Designing an antibody against a bacterial SMI1/KNR4 family protein

An aspartate stood at an abrupt switch of charge on the target, a bacterial SMI1/KNR4 family protein. It came directly after two arginines and began a short loop in which four of five residues were aspartates.

Target sequence: MKLLNAKELYDTFEYPESFQKVVELNLIDYDLWYLMSNEQVLTRIEGLKNRYPNRKLIPFARRDDSDDIACFEIGKADKVEIIHDFTGVGYEQRKEFETFWDWFKSAIDEMVEYNE

The starting binder was an antibody Fv: VH: DVQLQESGPSLVKPSQTLSLTCSVTGDSITDRMWSWIRKFPGNRLEYMGFVTRSGKIHYNPSLKSRISITRDTSKNQYYLDLNSVTTEDTATYYCANGGPLYWGQGTLVTVSA VL: DIVLTQSPATLSVTPGNSVSLSCRASQSVDDDLHWYQQKSHESPRLLIKYAYVLMSGIPSRFSGSGSGTDFTLSINSVETEDFGMYFCQQTKSLPVTFGGGTKLEIK

The predicted pose of the binder on its target:
């Protein structure tokens, strides 16, 4: 899959190199988490802007079994934030990962545990 | 502004198949997880099964030999079939989306000779 | 199967007072525990997901806490519209299971 360019998201956004590596290796579907298509990203960004107007979130992955999404945020490098979408303003973020790799390892761990 | 509506018979005879339809409006059925849940007399809730966005299906093991969940994306509907019902299957049946769940109105199904 | 035990079974409260409802899991569910309200003749309504995340449109007098095996739903200054049944649900392990419920009633 090809990544969107900055014009379609936010002017100052660049995808982390770690995320680009995962996309390059075609590591897309982790059973529970999976990477969003460009169409899904564009649609969800529009909704996130409406629901959480004070944030500049870039969704990149979603759960197969809930409305939760994993996002980058402008100004926060490769930190990953778990957004419980469709919640009240101020309650949408429950969890975060300091780096994309931290989130990725957690996603793979969940996949393994789910299939035990 | 997703809306779910259960439809089907309110009375089913023992040994027959209980068949219900959930009609979804306001969202595409492939964009969310979809579940069937039932509430027995006495307020006990049982999660019957679900289909994921990608079409993976998971059934409660207690129902696995009798239950089928399917969907029709062209009609934006998903279905419950519960085979070989007994009076113990009398319950209010709910369709639901998300995980955690947003619920439909529910439909009471009575299993009686 | 993971058993969720809710207590008390019935809780009588005068409007304006605060209450806490308990849900205990037979094994750790991490924070994959959710709270629902069901009023007479209505469908269940999701209040709190993942132990403490308040759903959009739910009054701020509702809050959730806990992790692992012990969880609490708190209602600060109960209003007459809050009476009804409250259920917890775990989604950590299949099959998904629900607690037996707590009835919140006026007294």
């Amino acid at each position: 899959m090809k990544l969107l360019n900055a014009k379609e998201l936010y002017d100052t956004f660049e995808y982390p190199e770690s995320f680009q590596k995962v996309v390059e290796l075609n590591l897309i579907d982790y059973d529970l988490w999976y990477l969003m298509s460009n169409e899904q990203v564009l649609t969800r960004i529009e909704g996130l802007k409406n629901r959480y107007p004070n944030r500049k979130l870039i969704p990149f992955a979603r759960r197969d079994d809930s409305d939760d999404i994993a996002c980058f945020e402008i100004g926060k490098a490769d930190k990953v934030e778990i957004i419980h979408d469709f919640t009240g303003v101020g309650y949408e973020q429950r969890k975060e990962f300091e780096t994309f790799w931290d989130w990725f390892k957690s996603a793979i761990d969940e996949m393994v545990e789910y299939n035990e | 502004d997703v809306q779910l509506q259960e439809s089907g018979p309110s009375l089913v005879k023992p040994s027959q198949t209980l068949s219900l339809t959930c009609s979804v409006t306001g969202d595409s059925i492939t964009d969310r997880m979809w579940s069937w849940i039932r509430k027995f007399p006495g307020n006990r809730l049982e999660y019957m099964g679900f289909v994921t966005r990608s079409g993976k299906i998971h059934y409660n093991p207690s129902l696995k030999s009798r239950i089928s969940i399917t969907r029709d994306t062209s009609k934006n509907q998903y279905y419950l079939d519960l085979n070989s019902v007994t009076t113990e299957d009398t319950a209010t049946y709910y369709c639901a989306n998300g995980g955690p769940l947003y619920w439909g109105q529910g439909t009471l199904v009575t299993v009686s000779a | 199967d993971i058993v969720l035990t809710q207590s008390p079974a019935t809780l009588s409260v005068t409007p304006g007072n605060s209450v806490s409802l308990s849900c205990r899991a037979s094994q750790s569910v991490d924070d994959d525990l959710h709270w629902y309200q069901q009023k007479s003749h209505e469908s269940p309504r999701l209040l709190i997901k993942y132990a403490y995340v308040l759903m959009s449109g739910i009054p701020s007098r509702f809050s959730g806490s806990g992790s692992g095996t012990d969880f609490t739903l708190s209602i600060n200054s109960v209003e007459t519209e809050d009476f009804g049944m409250y259920f917890c649900q775990q989604t950590k392990s299949l099959p998904v299971t629900f607690g037996g419920g707590t009835k919140l009633e006026i007294k």

Every structure and binding effect described here came from computation, and none was measured. Binder residues carry H: for the heavy chain or L: for the light chain, while target residues have no prefix. Numbering runs sequentially along each chain and follows no antibody scheme.

The first mutant, H:T52S/H58L, was predicted to impair binding relative to the start. Both changes lay in CDR-H2, where one removed a methyl group and the other exchanged a polar ring for a hydrophobic side chain. Neither the start nor the mutant could be placed reliably on the target, so no contacts explained the result. Both changes were dropped.

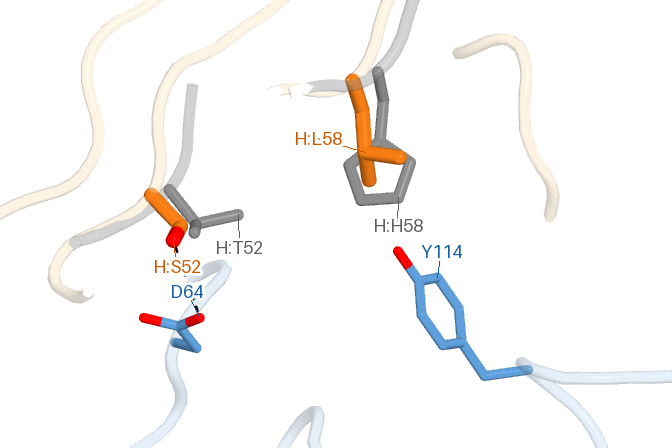
H:T52S/H58L is shown with target D64 and Y114, with old side chains in gray, new ones in orange and target residues in blue. Only one of the repeated predictions is pictured each time, with dashes for its possible hydrogen bonds; a bond that most other predictions lack is treated as absent in the text.

L:Y52N, in CDR-L2, left predicted binding about the same. A small amide replaced a large aromatic ring, but the antibody's position remained uncertain, so little could be learned about this residue. The start remained the best design so far.

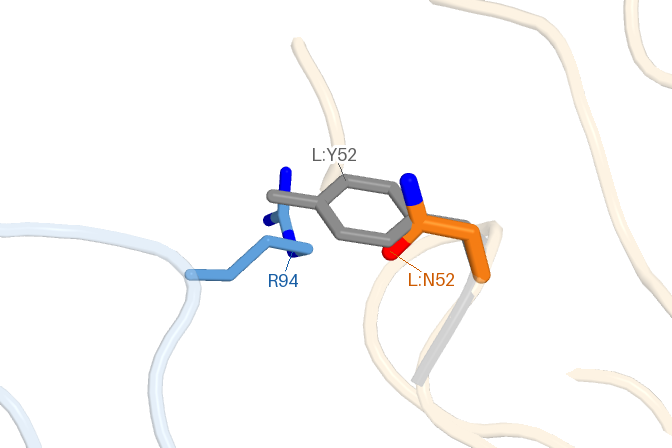
L:Y52N is shown with target R94.

L:D32Y, in CDR-L1, was predicted to improve binding. The complex could now be modelled with confidence, although the new tyrosine only grazed target K95 and E110. Removing a negative charge near E110 may have helped, as may the longer reach of the ring, but such light contact did not fully explain the gain. This mutant became the best design so far.

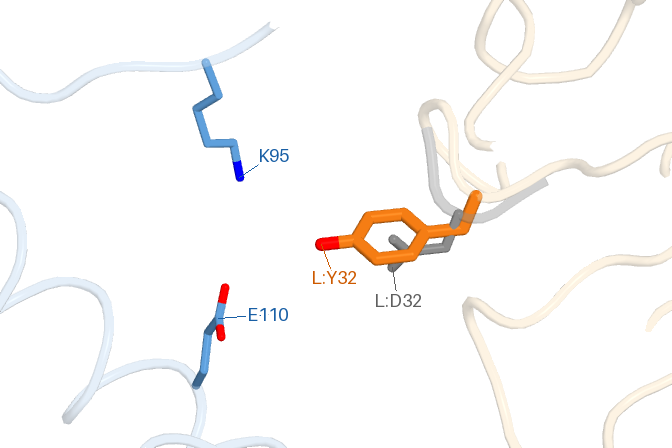
L:D32Y is shown with target K95 and E110.

With that tyrosine carried forward, H:R32Q in CDR-H1 was predicted to be harmful. The arginine had formed a salt bridge with target D67 in the acidic loop, whereas the shorter, neutral glutamine hardly reached it. Elsewhere, H:L101 lost its packing against F86, and L:L54 lost a backbone hydrogen bond with G88. The charge pair may therefore have helped to seat both chains. The arginine stayed.

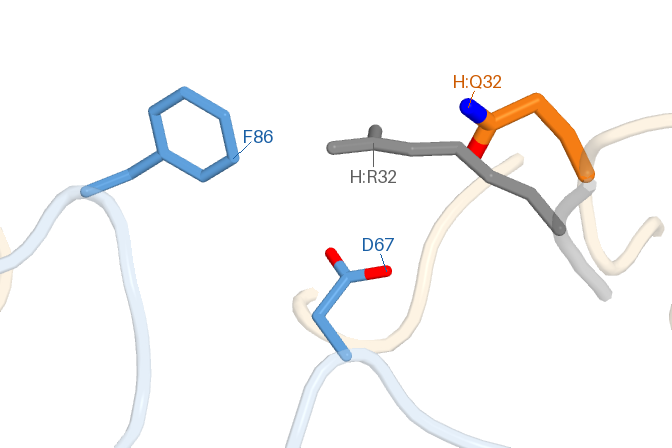
H:R32Q is shown with target D67 and F86.

The CDR-L2 change L:Y50F was predicted to impair binding. The tyrosine had hydrogen-bonded to target D68 while resting against D68, H84 and R94. Phenylalanine kept the ring but lacked the hydroxyl, and the mutant had no dependable placement on the target. The hydrogen bond seemed to matter in this particular background, and the change was not kept.

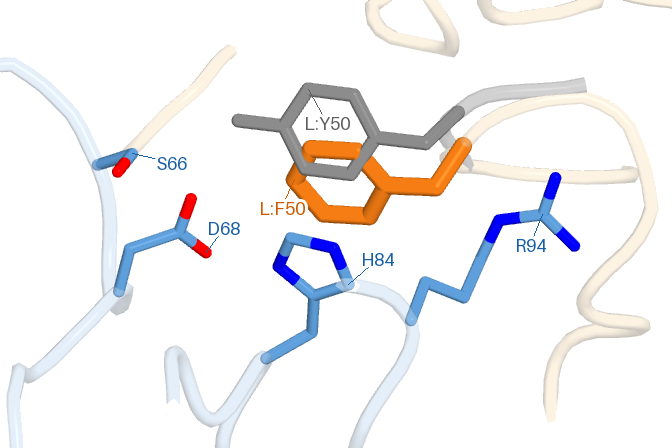
L:Y50F is shown with target S66, D68, H84 and R94.

The same change with a heavy-chain partner, H:T52Y/L:Y50F, was predicted to be harmless but brought no gain. L:F50 lay against target H84 and R94 without the bond to D68. In CDR-H2, the threonine's hydrogen bond and packing with D64 gave way to tyrosine packing against target D31 and L32.

Nearby contacts rearranged as well. H:M33 met D64 and the backbone of H:D31 bonded to Y34, while H:R53 lost its bonds to the backbone of R63 and S66. H:R32 replaced H:R53 as the positive charge close to R62. Since L:Y50F alone had fared worse, the larger residue at H:52 appeared to compensate for it. Neither change was carried forward.

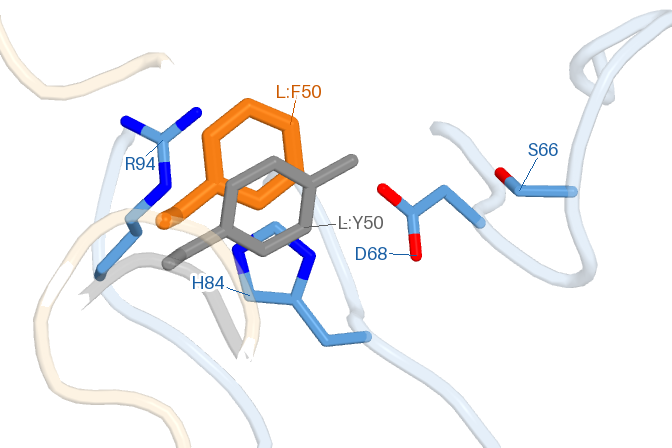
The L:Y50F change of H:T52Y/L:Y50F is shown with target S66, D68, H84 and R94.

H:R32L was predicted to be harmful. Leucine could not replace the salt bridge to target D67, and the model no longer settled on a clear binding arrangement. A polar and a hydrophobic replacement had now both fared worse, which pointed to the arginine's positive charge, and perhaps its length, as the useful feature. The change was discarded.

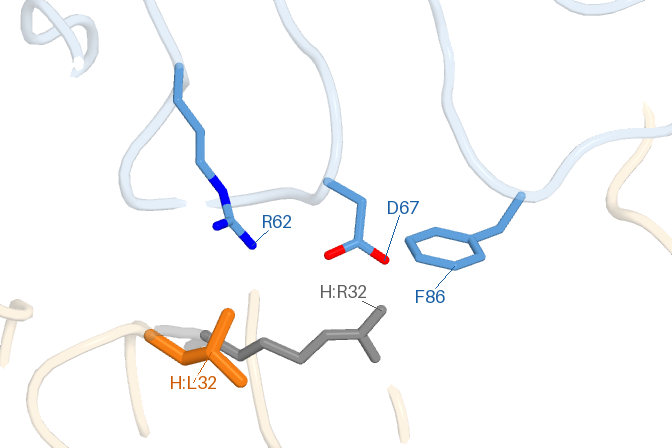
H:R32L is shown with target R62, D67 and F86.

In CDR-H2, H:R53T was predicted to impair binding. The arginine had sat close to the like charges of target R44 and R62, but it had also packed against Y34, R62 and D64. It had hydrogen-bonded to the backbone of R63 and S66, and through its own backbone to D64. Threonine bonded to Y34 and R62 instead, and the antibody shifted on the target.

The shift brought H:M33 against S66 and H:F50 against D65, and gave H:K56 a salt bridge with D64. It cost the hydrogen bonds from H:T52 and H:S54 to D64, along with the contact between H:L101 and F86. Relieving an apparent charge repulsion was seemingly not worth disturbing this network, and H:R53 was retained.

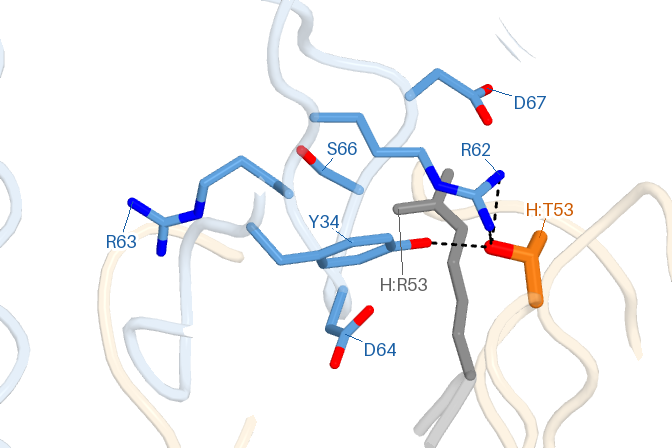
H:R53T is shown with target Y34, R62, R63, D64, S66 and D67.

For L:D31S, in CDR-L1, the predicted effect was harmful. The aspartate had made a salt bridge with target R94, which neutral serine could not reproduce, and the antibody's placement became uncertain. This suggested a second anchoring charge pair, with the binder supplying the acid this time. The best design so far still carried only L:D32Y.

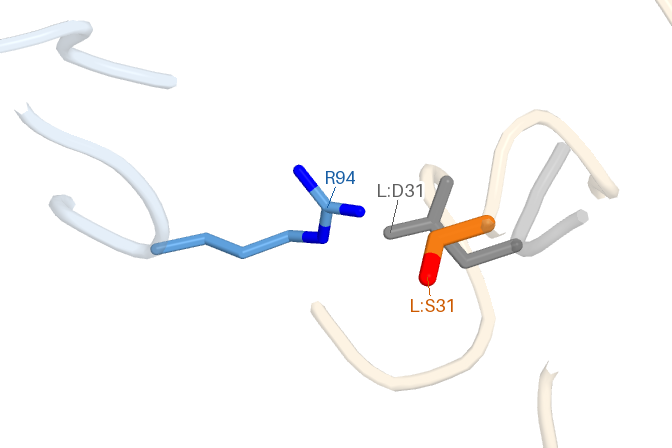
L:D31S is shown with target R94.

H:T52M/L:V53A was predicted to improve binding by a large margin. In CDR-H2, methionine gave up the threonine's hydrogen bond to target D64 but still packed against it, and also reached Y114 on a helix. A long, flexible, nonpolar side chain is a natural partner for such a ring. In CDR-L2, valine had touched H84, T87 and Y91, while the smaller alanine touched only H84.

H:M33 gained a hydrogen bond between its backbone and that of D64, and the backbone of H:D31 bonded to Y34. H:R53 released R63 and S66, and H:R32 again took its place near R62. The reach to Y114 could have supplied the benefit, or alanine could have let CDR-L2 settle more comfortably. Neither change was tested alone, so the credit belonged to the pair, and both entered the best design so far.

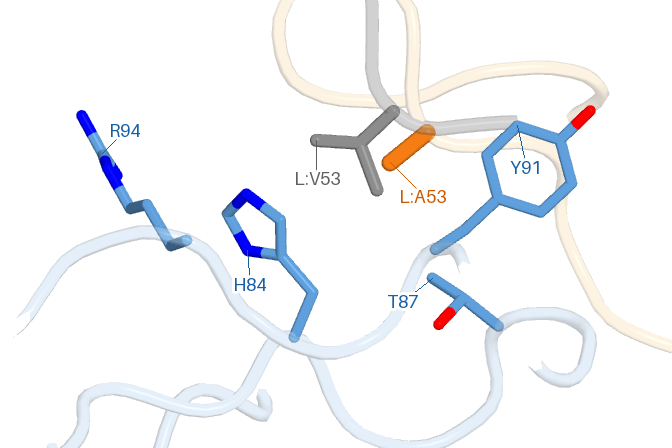
The L:V53A change of H:T52M/L:V53A is shown with target H84, T87, Y91 and R94.

On this new background, L:L94K in CDR-L3 was predicted to be neutral. Leucine had made no consistent contact, whereas lysine lay against target Y114 and hydrogen-bonded to its backbone. The added contacts brought no clear gain, possibly because ordering a lysine and stripping away its water carries a cost. Leucine stayed.

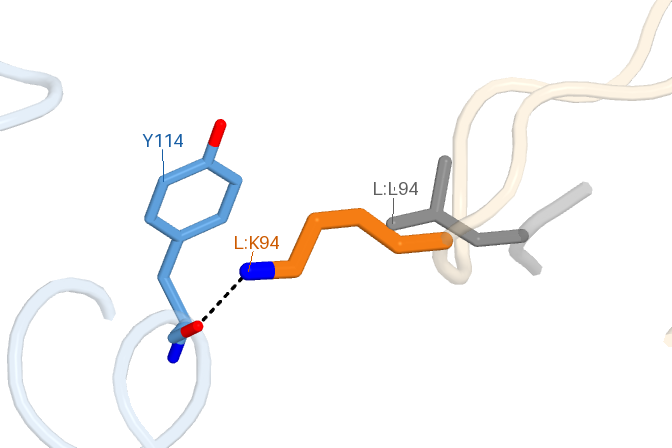
L:L94K is shown with target Y114.

Predicted binding was also essentially unchanged by H:D27N/F50L. In CDR-H1, the aspartate had only brushed target R62, and asparagine found no lasting partner. In CDR-H2, phenylalanine and leucine both skimmed Y114. H:R53 gained a salt bridge with D64 as H:M33 lost a backbone hydrogen bond to it, a trade that may have evened out. The pair was left behind.

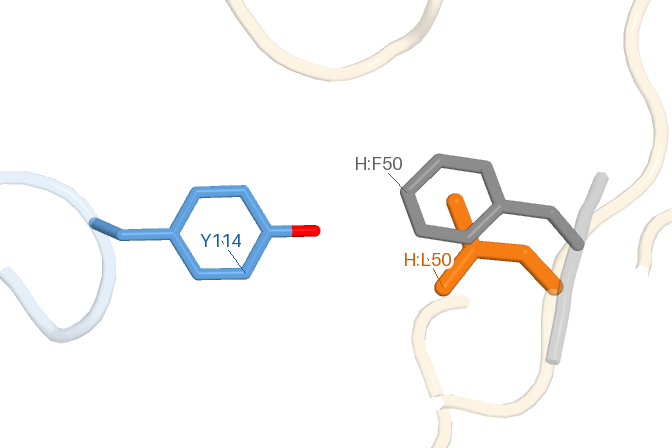
The H:F50L change of H:D27N/F50L is shown with target Y114.

H:D31N, in CDR-H1, was predicted to be harmless, with no advantage. The aspartate had used its backbone to hydrogen-bond with target Y34 and R62. Asparagine kept the bond to Y34, though the R62 bond and the backbone pairing of H:M33 with D64 disappeared. Contact through the main chain probably made the side chain's charge unimportant here. The change was not adopted.

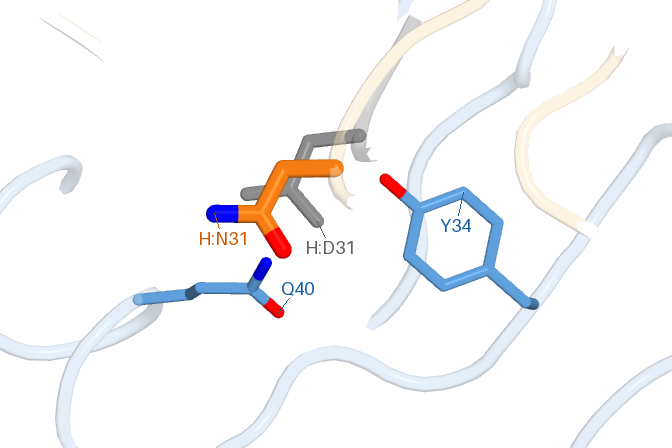
H:D31N is shown with target Y34 and Q40.

H:Y102F/L:Y50K made little difference to predicted binding. The CDR-H3 tyrosine had packed against target D67 and hydrogen-bonded to it, and phenylalanine lost both contacts. L:Y50, which in this background no longer bonded to D68, had rested on H84 and R94, and lysine kept only H84. L:A53 picked up T87, while H:M33 lost its backbone pairing with D64. Either both tyrosines were dispensable or the effects cancelled. The best design so far was unchanged.

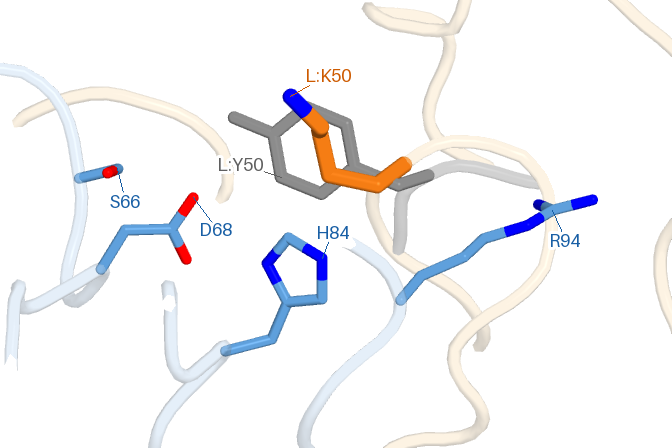
The L:Y50K change of H:Y102F/L:Y50K is shown with target S66, D68, H84 and R94.

L:Y50M was predicted to be helpful. Methionine kept the tyrosine's contact with target H84 and gave up R94, so the gains appeared at other positions. L:Y52 now packed against H84 and bonded to the backbone of Y91, and H:F50 settled against Y114, although H:M33 lost its backbone pairing with D64.

Once the D68 hydrogen bond had gone, a rigid ring at L:50 may have offered little, and a slimmer side chain may have let L:Y52 approach. Lysine was also slim, but it brought a charge and had been tested only alongside another change. L:Y50M joined the best design so far.

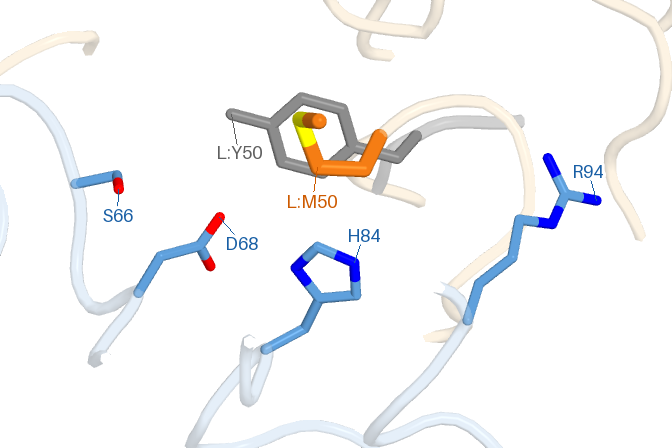
L:Y50M is shown with target S66, D68, H84 and R94.

H:R32Q/L:Y52D was predicted to impair binding. Glutamine removed the like charge near target R62 but forfeited the salt bridge to D67, leaving only glancing contact with R62 and D64. L:Y52 had packed against H84, Y91 and R94 and bonded to the backbone of the latter two. Aspartate held only R94, albeit with a salt bridge. H:L101 gained contact with F86, and L:A53 lost T87. Because H:R32Q had already been unfavorable alone, the share due to L:Y52D remained unknown. Neither change was kept.

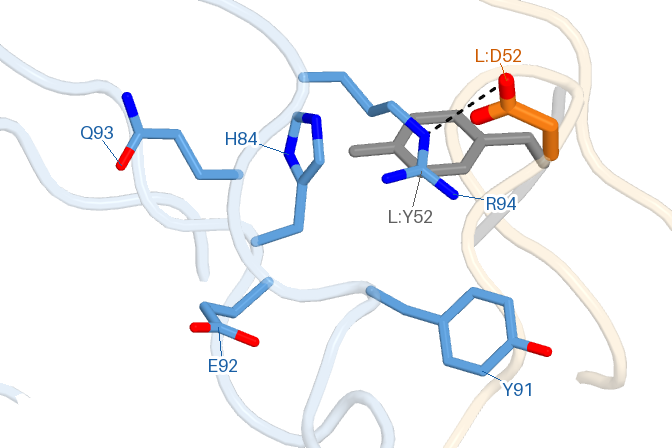
The L:Y52D change of H:R32Q/L:Y52D is shown with target H84, Y91, E92, Q93 and R94.

The best design overall combined H:T52M with L:D32Y/Y50M/V53A. It was predicted to bind far better than the start, and its interface was modelled with confidence.

Final sequence: VH: DVQLQESGPSLVKPSQTLSLTCSVTGDSITDRMWSWIRKFPGNRLEYMGFVMRSGKIHYNPSLKSRISITRDTSKNQYYLDLNSVTTEDTATYYCANGGPLYWGQGTLVTVSA VL: DIVLTQSPATLSVTPGNSVSLSCRASQSVDDYLHWYQQKSHESPRLLIKMAYALMSGIPSRFSGSGSGTDFTLSINSVETEDFGMYFCQQTKSLPVTFGGGTKLEIK

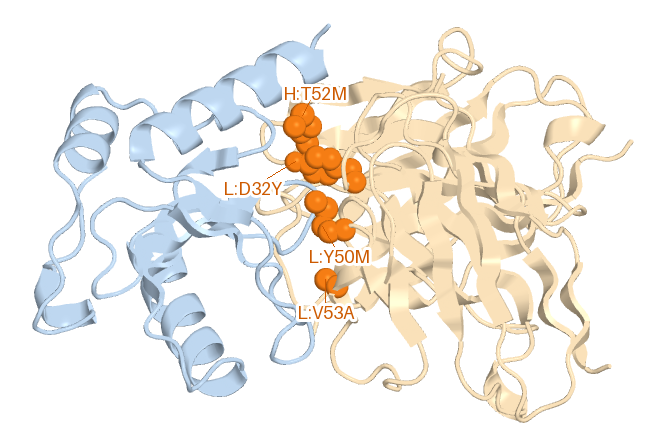
The whole final complex is shown with the target in pale blue, the binder in pale orange and the side chains that differ from the start as orange spheres.

Taken together, the predictions favored a binder that matched the target's charges locally. H:R32 paired with D67 and L:D31 with R94, and neutral replacements at either were predicted to be harmful. A long basic side chain was also preferred over threonine at H:53, which in the final model paired with D29 and packed against Y34. Further salt bridges, never tested by a change, joined H:K56 to target D31, framework residue L:K49 to D68, and L:K92 to E113. The backbones of H:M33 and H:G99 held D64 and D65, while those of L:S56 and L:L54 held F86 and G88.

Around these anchors, the predictions favored tyrosine over aspartate at L:32, where it ultimately hydrogen-bonded to E110. They favored methionine at H:52, against target D31 and Y114, in combination with a small alanine at L:53. They also favored a flexible, nonpolar methionine at L:50 beside H84, with the ring of L:Y52 spread across H84, Y91 and R94. The changes to avoid were neutralizing H:R32 or L:D31, shortening H:R53 merely because like charges lay nearby, and removing the L:Y50 hydroxyl without compensation while it still bonded to D68.